# Changing an antibody's interface with a cupin domain

The target is a bacterial Cupin 2 conserved barrel domain-containing protein.

Target sequence: MAIIRIYTGPDGKSHFQDVEPKLEPRGDQSESAELIPGSGIVIRRFEPKRTNPWHHAPGRYAVFTLSGAVDIEIGDGTVRRLGSGDILIAEDLTGQGHATREVGPESRVSIFVPLP

Starting antibody Fv, with heavy (H:) and light (L:) chains each numbered sequentially: VH: QITLKESGPTLVKPTQTLTLTCSFSGFSLTDINVGVGWIRQPPGKALEWLALIRGDDVKHHTTSLKTRLTISKDTSKNQVVLTMTNMDPVDTATYYCARASREGPPAPWSYGIWGQGTTVTVSS VL: ELVLTQPPSVSAAPGQKVTISCSGSSSNTGLLGVSWYQQLPGTAPKLLIYDDDDRASGIPDRFSGSKSGTSATLGITGLQTGDEADYYCGTMPAGSTVYVFGGGTELTVL

Folding the sequences together gives this model.
Amino acid sequence: MAIIRIYTGPDGKSHFQDVEPKLEPRGDQSESAELIPGSGIVIRRFEPKRTNPWHHAPGRYAVFTLSGAVDIEIGDGTVRRLGSGDILIAEDLTGQGHATREVGPESRVSIFVPLP
Amino acid sequence: QITLKESGPTLVKPTQTLTLTCSFSGFSLTDINVGVGWIRQPPGKALEWLALIRGDDVKHHTTSLKTRLTISKDTSKNQVVLTMTNMDPVDTATYYCARASREGPPAPWSYGIWGQGTTVTVSS
Amino acid sequence: ELVLTQPPSVSAAPGQKVTISCSGSSSNTGLLGVSWYQQLPGTAPKLLIYDDDDRASGIPDRFSGSKSGTSATLGITGLQTGDEADYYCGTMPAGSTVYVFGGGTELTVL
């Protein structure tokens, strides 16, 4: 499982950041991080090889990929692959943004959660 | 028709800086989906990728040589320049420039059109 | 760093089929797409296959590519003596901005 944040830097370009949740023991043989409020869920399915040309995030989202995978490119040419079990925190609300391509052959299914 | 041609010195002494120019025609280096890369091949050995410059001026360099390599372009002259510092006899190779392209990000790059290469010998 | 391993040499008779493998290092990083290049003796490389299995313009369909996991294969059917060359794979791994060539494979047509 990877948690990847994408955000707009001072250069006006998107950047990737690996995120480590601050997990704290709960005393019941489990750990949890701090609550992150979200306003709901949207389930989306994407056709293989679908592309989304350069765009920035329309709002802050947490995106949970359940199956399939997507490639995400940012302005410096770096490409990250997010597959099943990976989480994207999309926060590149301005600037050049990013582009995506669905990996296939499996359709990607993801849950989108708008964040405040 | 798209062509690329390498030019520069054929003999360089150890410790000197090599400067190679790729002169190209038939395309403009202004598109994020187009680039010019440099690849070298020591005599009898494998291809080694060195660097890429994109039409939007984004640059990438092979990790092992990153501190020795500089790549730049002059869009008005249709030229790309590679500079490699502190040359050593192990850097003796044929140096190629090649046009890189892709169908769109994040589609993969490929090197579809190559120059003929220029042989650089590093010797005292 | 990604290392692409190819067999040093392969051989087959005219008219036969040969395959050339290209394997990534043990690290399981996604490959964005594999290209294959032919280098005839004394010439610059020539693109054969890009994006795993797409043929470059003018390349006959007896050349084919495929990829699974971190391994890729170039297939050549109906071998001709003019196919004697060195063959290189190339790719860029996800999470990286560098391109990598394989070590090359010398094809001999006997």

All structures and binding outcomes here are predictions from modeled interfaces, not measurements.

## H:proline 105 to threonine and H:proline 106 to glutamate

In CDR-H3, H:Pro105 rests on target Trp54 and Ala99, while H:Pro106 lies across Asp71, Glu73, Val79 and Ala99 through Arg101. What happens when both are replaced?

Predicted binding is greatly reduced, and no reliable pose emerges. Glutamate may repel the target's acids, though either change could be responsible.

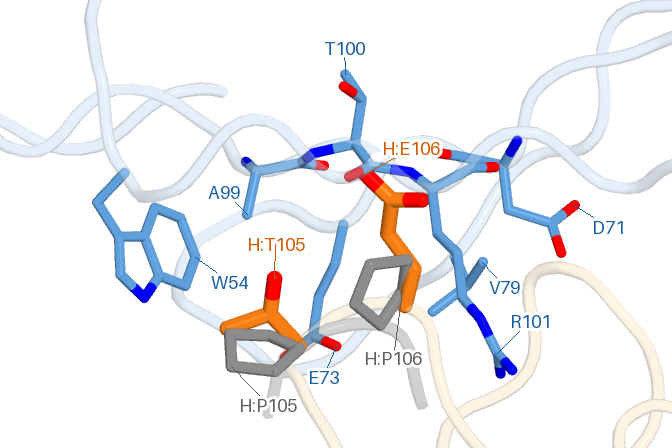
H:Thr105 and H:Glu106 are overlaid on the earlier pose near target Trp54 and Glu73, with old side chains gray, new ones orange and target residues blue. In every panel, a dashed line is a polar contact in that particular model; the text counts only contacts that most of the models share.

## L:aspartate 51 to isoleucine

L:Asp51 in CDR-L2 forms a salt bridge with target Arg101. Can a hydrophobic residue stand in?

The variant has reduced predicted binding. Its placement is uncertain, but isoleucine cannot pair with arginine's charge, a likely cause.

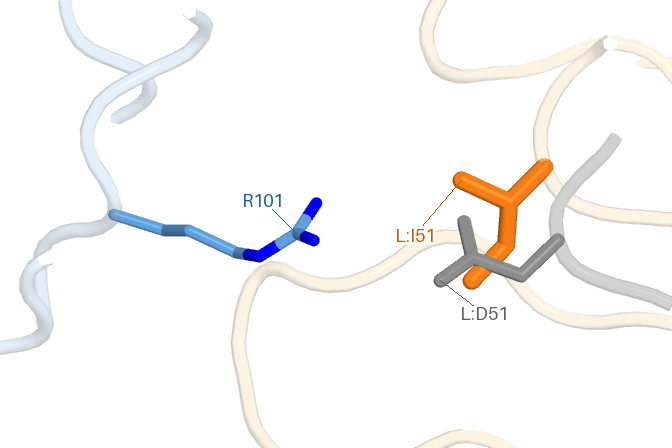
L:Ile51 is shown with target Arg101.

## H:proline 106 to leucine and L:serine 96 to phenylalanine

H:Pro106 sits against the target's strands, and L:Ser96 in CDR-L3 grazes target Gly77. How do larger hydrophobic residues fare?

Predicted binding is sharply reduced, with no convincing arrangement of the complex. Leucine may crowd the strands, although phenylalanine's effect cannot be separated out.

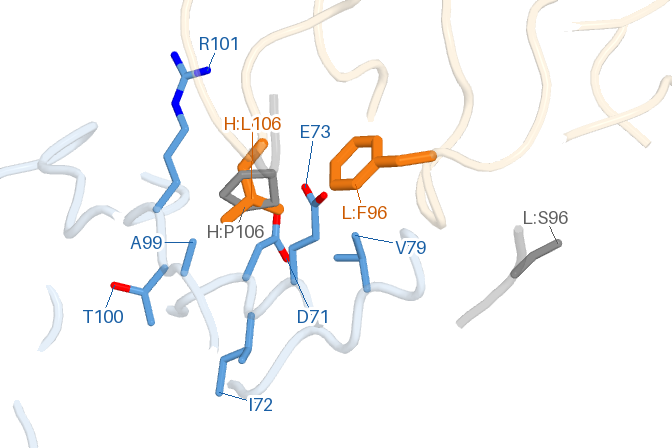
The H:Leu106 and L:Phe96 variant appears with target Asp71, Glu73 and Val79.

## L:leucine 31 to lysine

L:Leu31 in CDR-L1 brushes target Arg81. What does a positive charge do here?

It reduces predicted binding. The pose is unresolved, but repulsion from Arg81 is plausible.

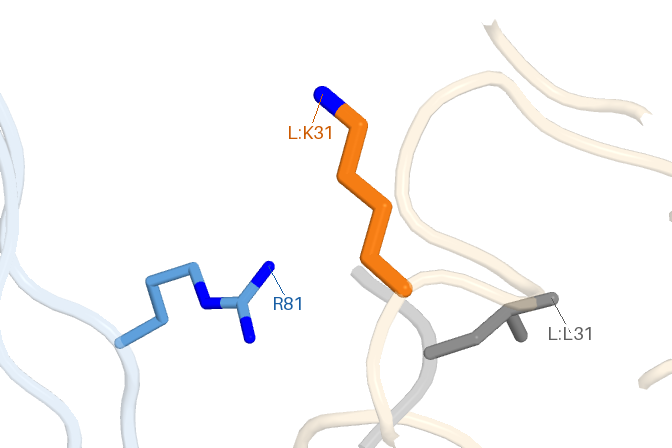
L:Lys31 is overlaid on the earlier pose beside target Arg81.

## H:valine 58 to aspartate and H:arginine 102 to glutamine

H:Val58 in CDR-H2 touches target Asp76, and H:Arg102 in CDR-H3 pairs with target Glu73. What follows from shifting both toward negative charge?

Predicted binding is greatly reduced, leaving no dependable pose. One change puts an acid near an acid and the other removes a salt bridge, so both may contribute.

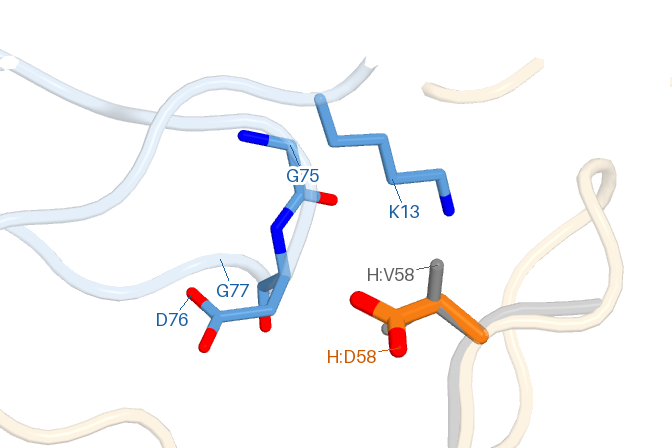
H:Asp58 is overlaid on the earlier pose near target Gly75, Asp76 and Gly77.

## H:alanine 107 to tyrosine and L:glycine 95 to arginine

H:Ala107 in CDR-H3 just reaches target Arg101, while L:Gly95 in CDR-L3 shares a backbone hydrogen bond with target Val79. Does added bulk matter?

Predicted binding is essentially unchanged, so the starting design remains the best design so far. H:Tyr107 meets target Thr51 and Arg101. L:Arg95 keeps the backbone bond and pairs with target Asp18, but lies against Arg80, while framework L:Lys67 nears target Arg81. These like charges may offset the gains.

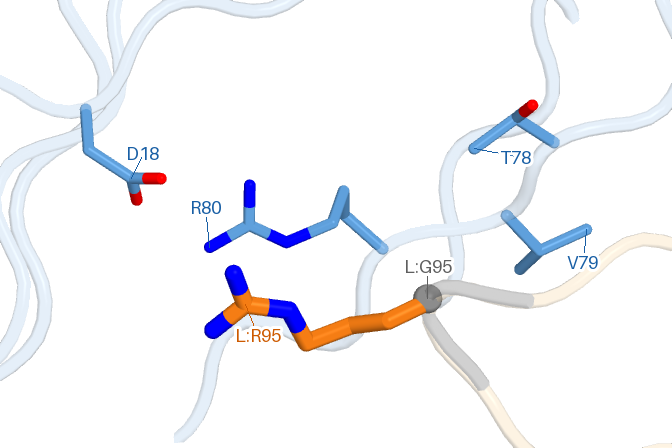
L:Arg95 is shown with target Asp18, Val79 and Arg80.

## H:arginine 54 to phenylalanine

H:Arg54 in CDR-H2 makes a salt bridge with target Glu73 and a hydrogen bond to the Gly75 backbone. Can an aromatic ring substitute?

A large reduction in predicted binding follows, without a trustworthy pose. The ring can form neither bond and probably suits this acidic patch poorly.

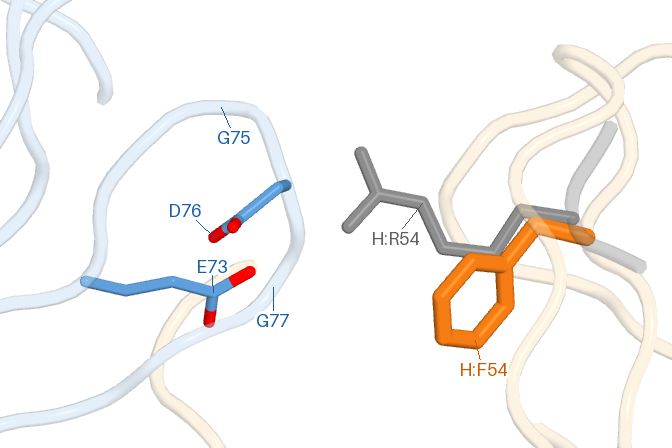
H:Phe54 appears with target Glu73, Gly75 and Asp76.

## L:methionine 92 to arginine

L:Met92 in CDR-L3 has no consistent target contact. What does a longer, charged residue offer?

Predicted binding stays about the same, and the change is not kept. L:Arg92 reaches target Glu73 and the Gly77 backbone. Glu73 already has arginine partners, so another may add little.

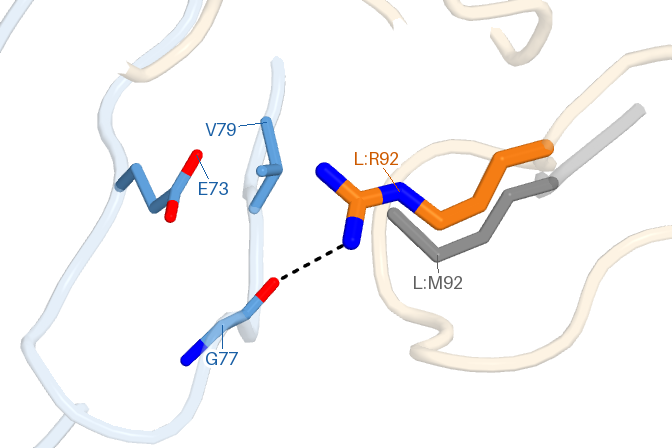
L:Arg92 is shown with target Glu73, Gly77 and Val79.

## H:proline 106 to alanine and H:alanine 107 to glycine

H:Pro106 contacts the target's strands broadly, whereas H:Ala107 skims target Arg101. What if both shrink?

Predicted binding is improved, making this the best design so far. H:Ala106 still touches target Asp71, Thr100 and Arg101, and its backbone now hydrogen-bonds to Glu73. Unlike proline, alanine has a backbone NH to donate, which may explain the gain, although glycine could contribute. Elsewhere, H:His60 meets target Gly77 and H:Arg54 loses its bond to Gly75.

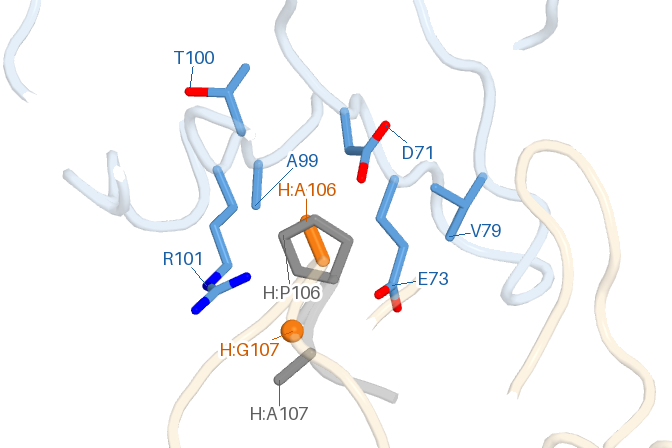
H:Ala106 and H:Gly107 appear with target Asp71, Glu73 and Arg101.

## H:alanine 106 to histidine

H:Ala106 nestles against target Asp71, Thr100 and Arg101. Is there room for histidine?

Predicted binding is greatly reduced, and the model finds no clear placement. Histidine keeps the backbone NH, so its bulk is the likelier problem.

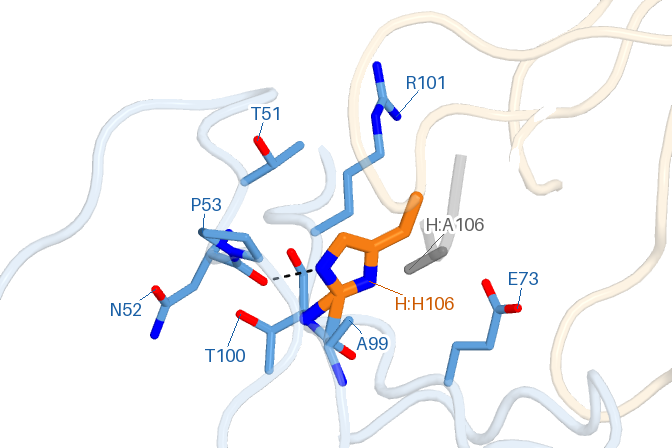
H:His106 is shown with target Glu73, Thr100 and Arg101.

## H:proline 108 to glutamate

H:Pro108 in CDR-H3 leans on target Arg101. How does an acid fare beside that arginine?

Despite the complementary charges, predicted binding is strongly reduced. No reliable contacts are available to explain this; proline may help shape the loop.

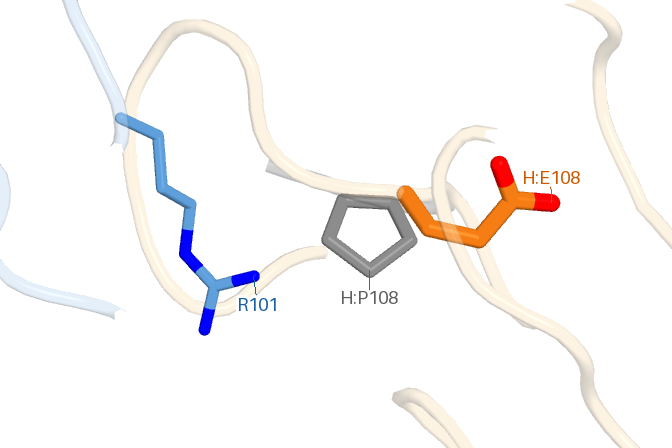
H:Glu108 appears with target Arg101.

## H:alanine 106 to glutamine and L:aspartate 51 to tyrosine

The H:Ala106 backbone bonds to target Glu73, and L:Asp51 now pairs with target Lys49 and Arg101. What do larger, neutral residues bring?

They greatly reduce predicted binding and leave the pose uncertain. Crowding by glutamine and loss of the aspartate's salt bridges would both fit the earlier single changes.

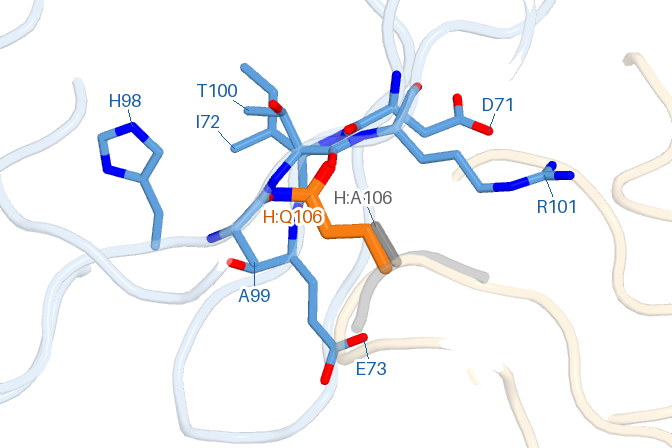
H:Gln106 is overlaid on the earlier pose near target Asp71, Glu73 and Thr100.

## L:alanine 94 to serine

L:Ala94 in CDR-L3 rests against target Arg81. Does one hydroxyl make a difference?

Predicted binding is greatly improved, and L:Ser94 joins H:Ala106 and H:Gly107 in the best design so far. Serine hydrogen-bonds to the Arg81 backbone. L:Leu32 gains contact with target Arg81 and L:Met92 with target Val79, while H:His60 leaves Gly77. The new bond may seat the light chain more snugly.

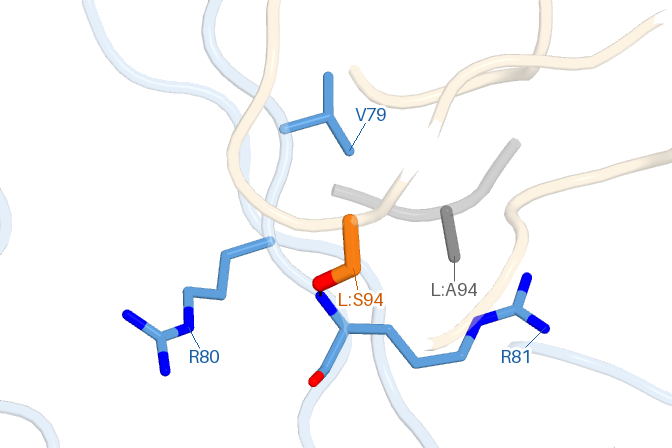
L:Ser94 is shown with target Val79, Arg80 and Arg81.

## L:glycine 33 to arginine and L:aspartate 51 to asparagine

L:Gly33 in CDR-L1 lightly touches target Arg81, and L:Asp51 bridges target Lys49 and Arg101. What happens as this surface becomes more positive?

Predicted binding is sharply reduced. L:Arg33 bonds to the target's Glu102 backbone but sits near Arg81, and L:Asn51 makes no lasting contact. H:Ile32 loses target Trp54, while H:Glu103 and H:Ala106 lose Arg101. Together, the changes probably spoil the charge match.

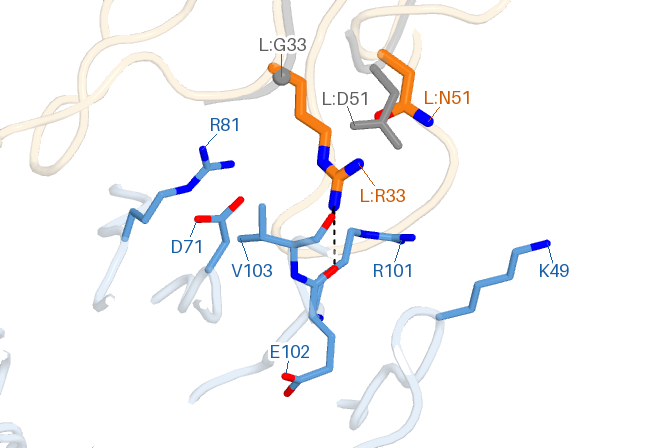
L:Arg33 and L:Asn51 appear with target Lys49, Arg81, Arg101 and Glu102.

## H:alanine 106 to proline

H:Ala106 combines strand contacts with a backbone bond to target Glu73. With H:Gly107 and L:Ser94 present, what does restoring proline do?

The reversal greatly reduces predicted binding. Proline adds contacts with target Ile72, Val79 and Ala99 but loses the hydrogen bond, and both L:Asp51 and L:Asp54 lose salt bridges to target Lys49. This isolates alanine's value in this background and suggests that the polar bonds outweigh broader packing.

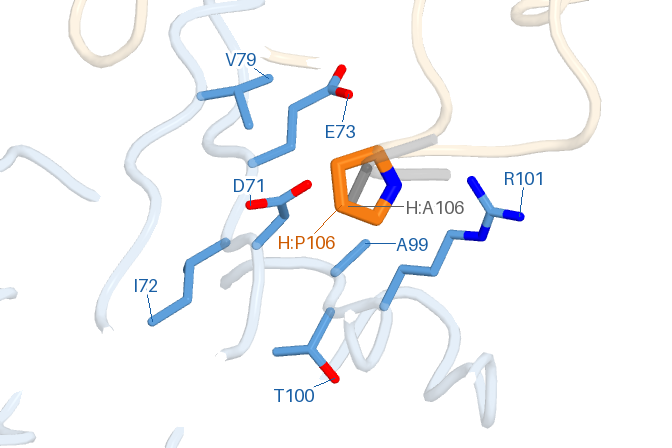
H:Pro106 is shown with target Ile72, Glu73, Val79 and Ala99.

## H:proline 108 to tryptophan

H:Pro108 now only grazes target Arg101. What does a large aromatic residue do here?

Predicted binding is greatly reduced. H:Trp108 hydrogen-bonds to target Asp71 and covers Arg101 and Val103, and H:His60 bonds to the target's Asp76 backbone. However, H:Ala106 loses Asp71, and the salt bridges from H:Glu103 to Arg101 and L:Asp51 to Lys49 disappear. As with glutamate, replacing proline may distort the loop.

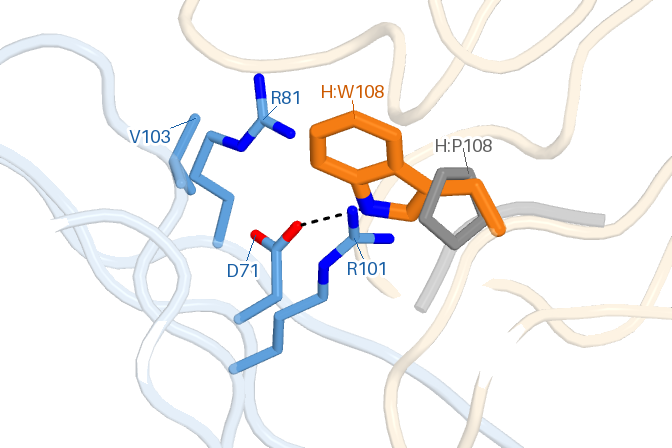
H:Trp108 appears with target Asp71, Arg101 and Val103.

## What this target wants from a binder

The best design overall carries H:proline 106 to alanine, H:alanine 107 to glycine and L:alanine 94 to serine. Its predicted binding is greatly improved over the start, and its interface is modeled with moderate confidence.

Final sequences: VH: QITLKESGPTLVKPTQTLTLTCSFSGFSLTDINVGVGWIRQPPGKALEWLALIRGDDVKHHTTSLKTRLTISKDTSKNQVVLTMTNMDPVDTATYYCARASREGPAGPWSYGIWGQGTTVTVSS VL: ELVLTQPPSVSAAPGQKVTISCSGSSSNTGLLGVSWYQQLPGTAPKLLIYDDDDRASGIPDRFSGSKSGTSATLGITGLQTGDEADYYCGTMPSGSTVYVFGGGTELTVL

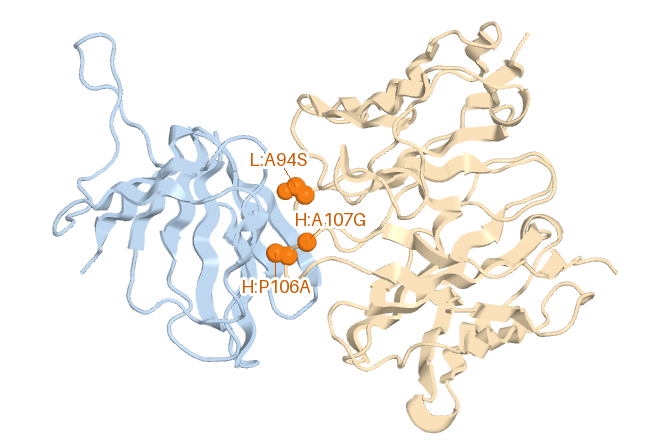
The final complex shows the target in pale blue, the binder in pale orange and the changed side chains as orange spheres.

The predictions favor a small residue with a free backbone NH at H:106, facing target Glu73, with proline retained at H:108. Along the target's Val79 to Arg81 strand, they favor hydrogen bonds to the backbone from the L:Ser94 hydroxyl and the L:Gly95 main chain, supported by hydrophobic L:Leu32 and L:Met92.

They also favor matched charges: H:Arg54 and H:Arg102 at target Glu73, and acidic L:Asp51, L:Asp54 and H:Glu103 at the patch formed by target Lys49 and Arg101.

They disfavor bulk or proline at H:106, loss of charge at H:54 or L:51, and added positive charge in CDR-L1 near target Arg81. Extra contacts alone do not ensure better predicted binding, especially when existing polar bonds are lost.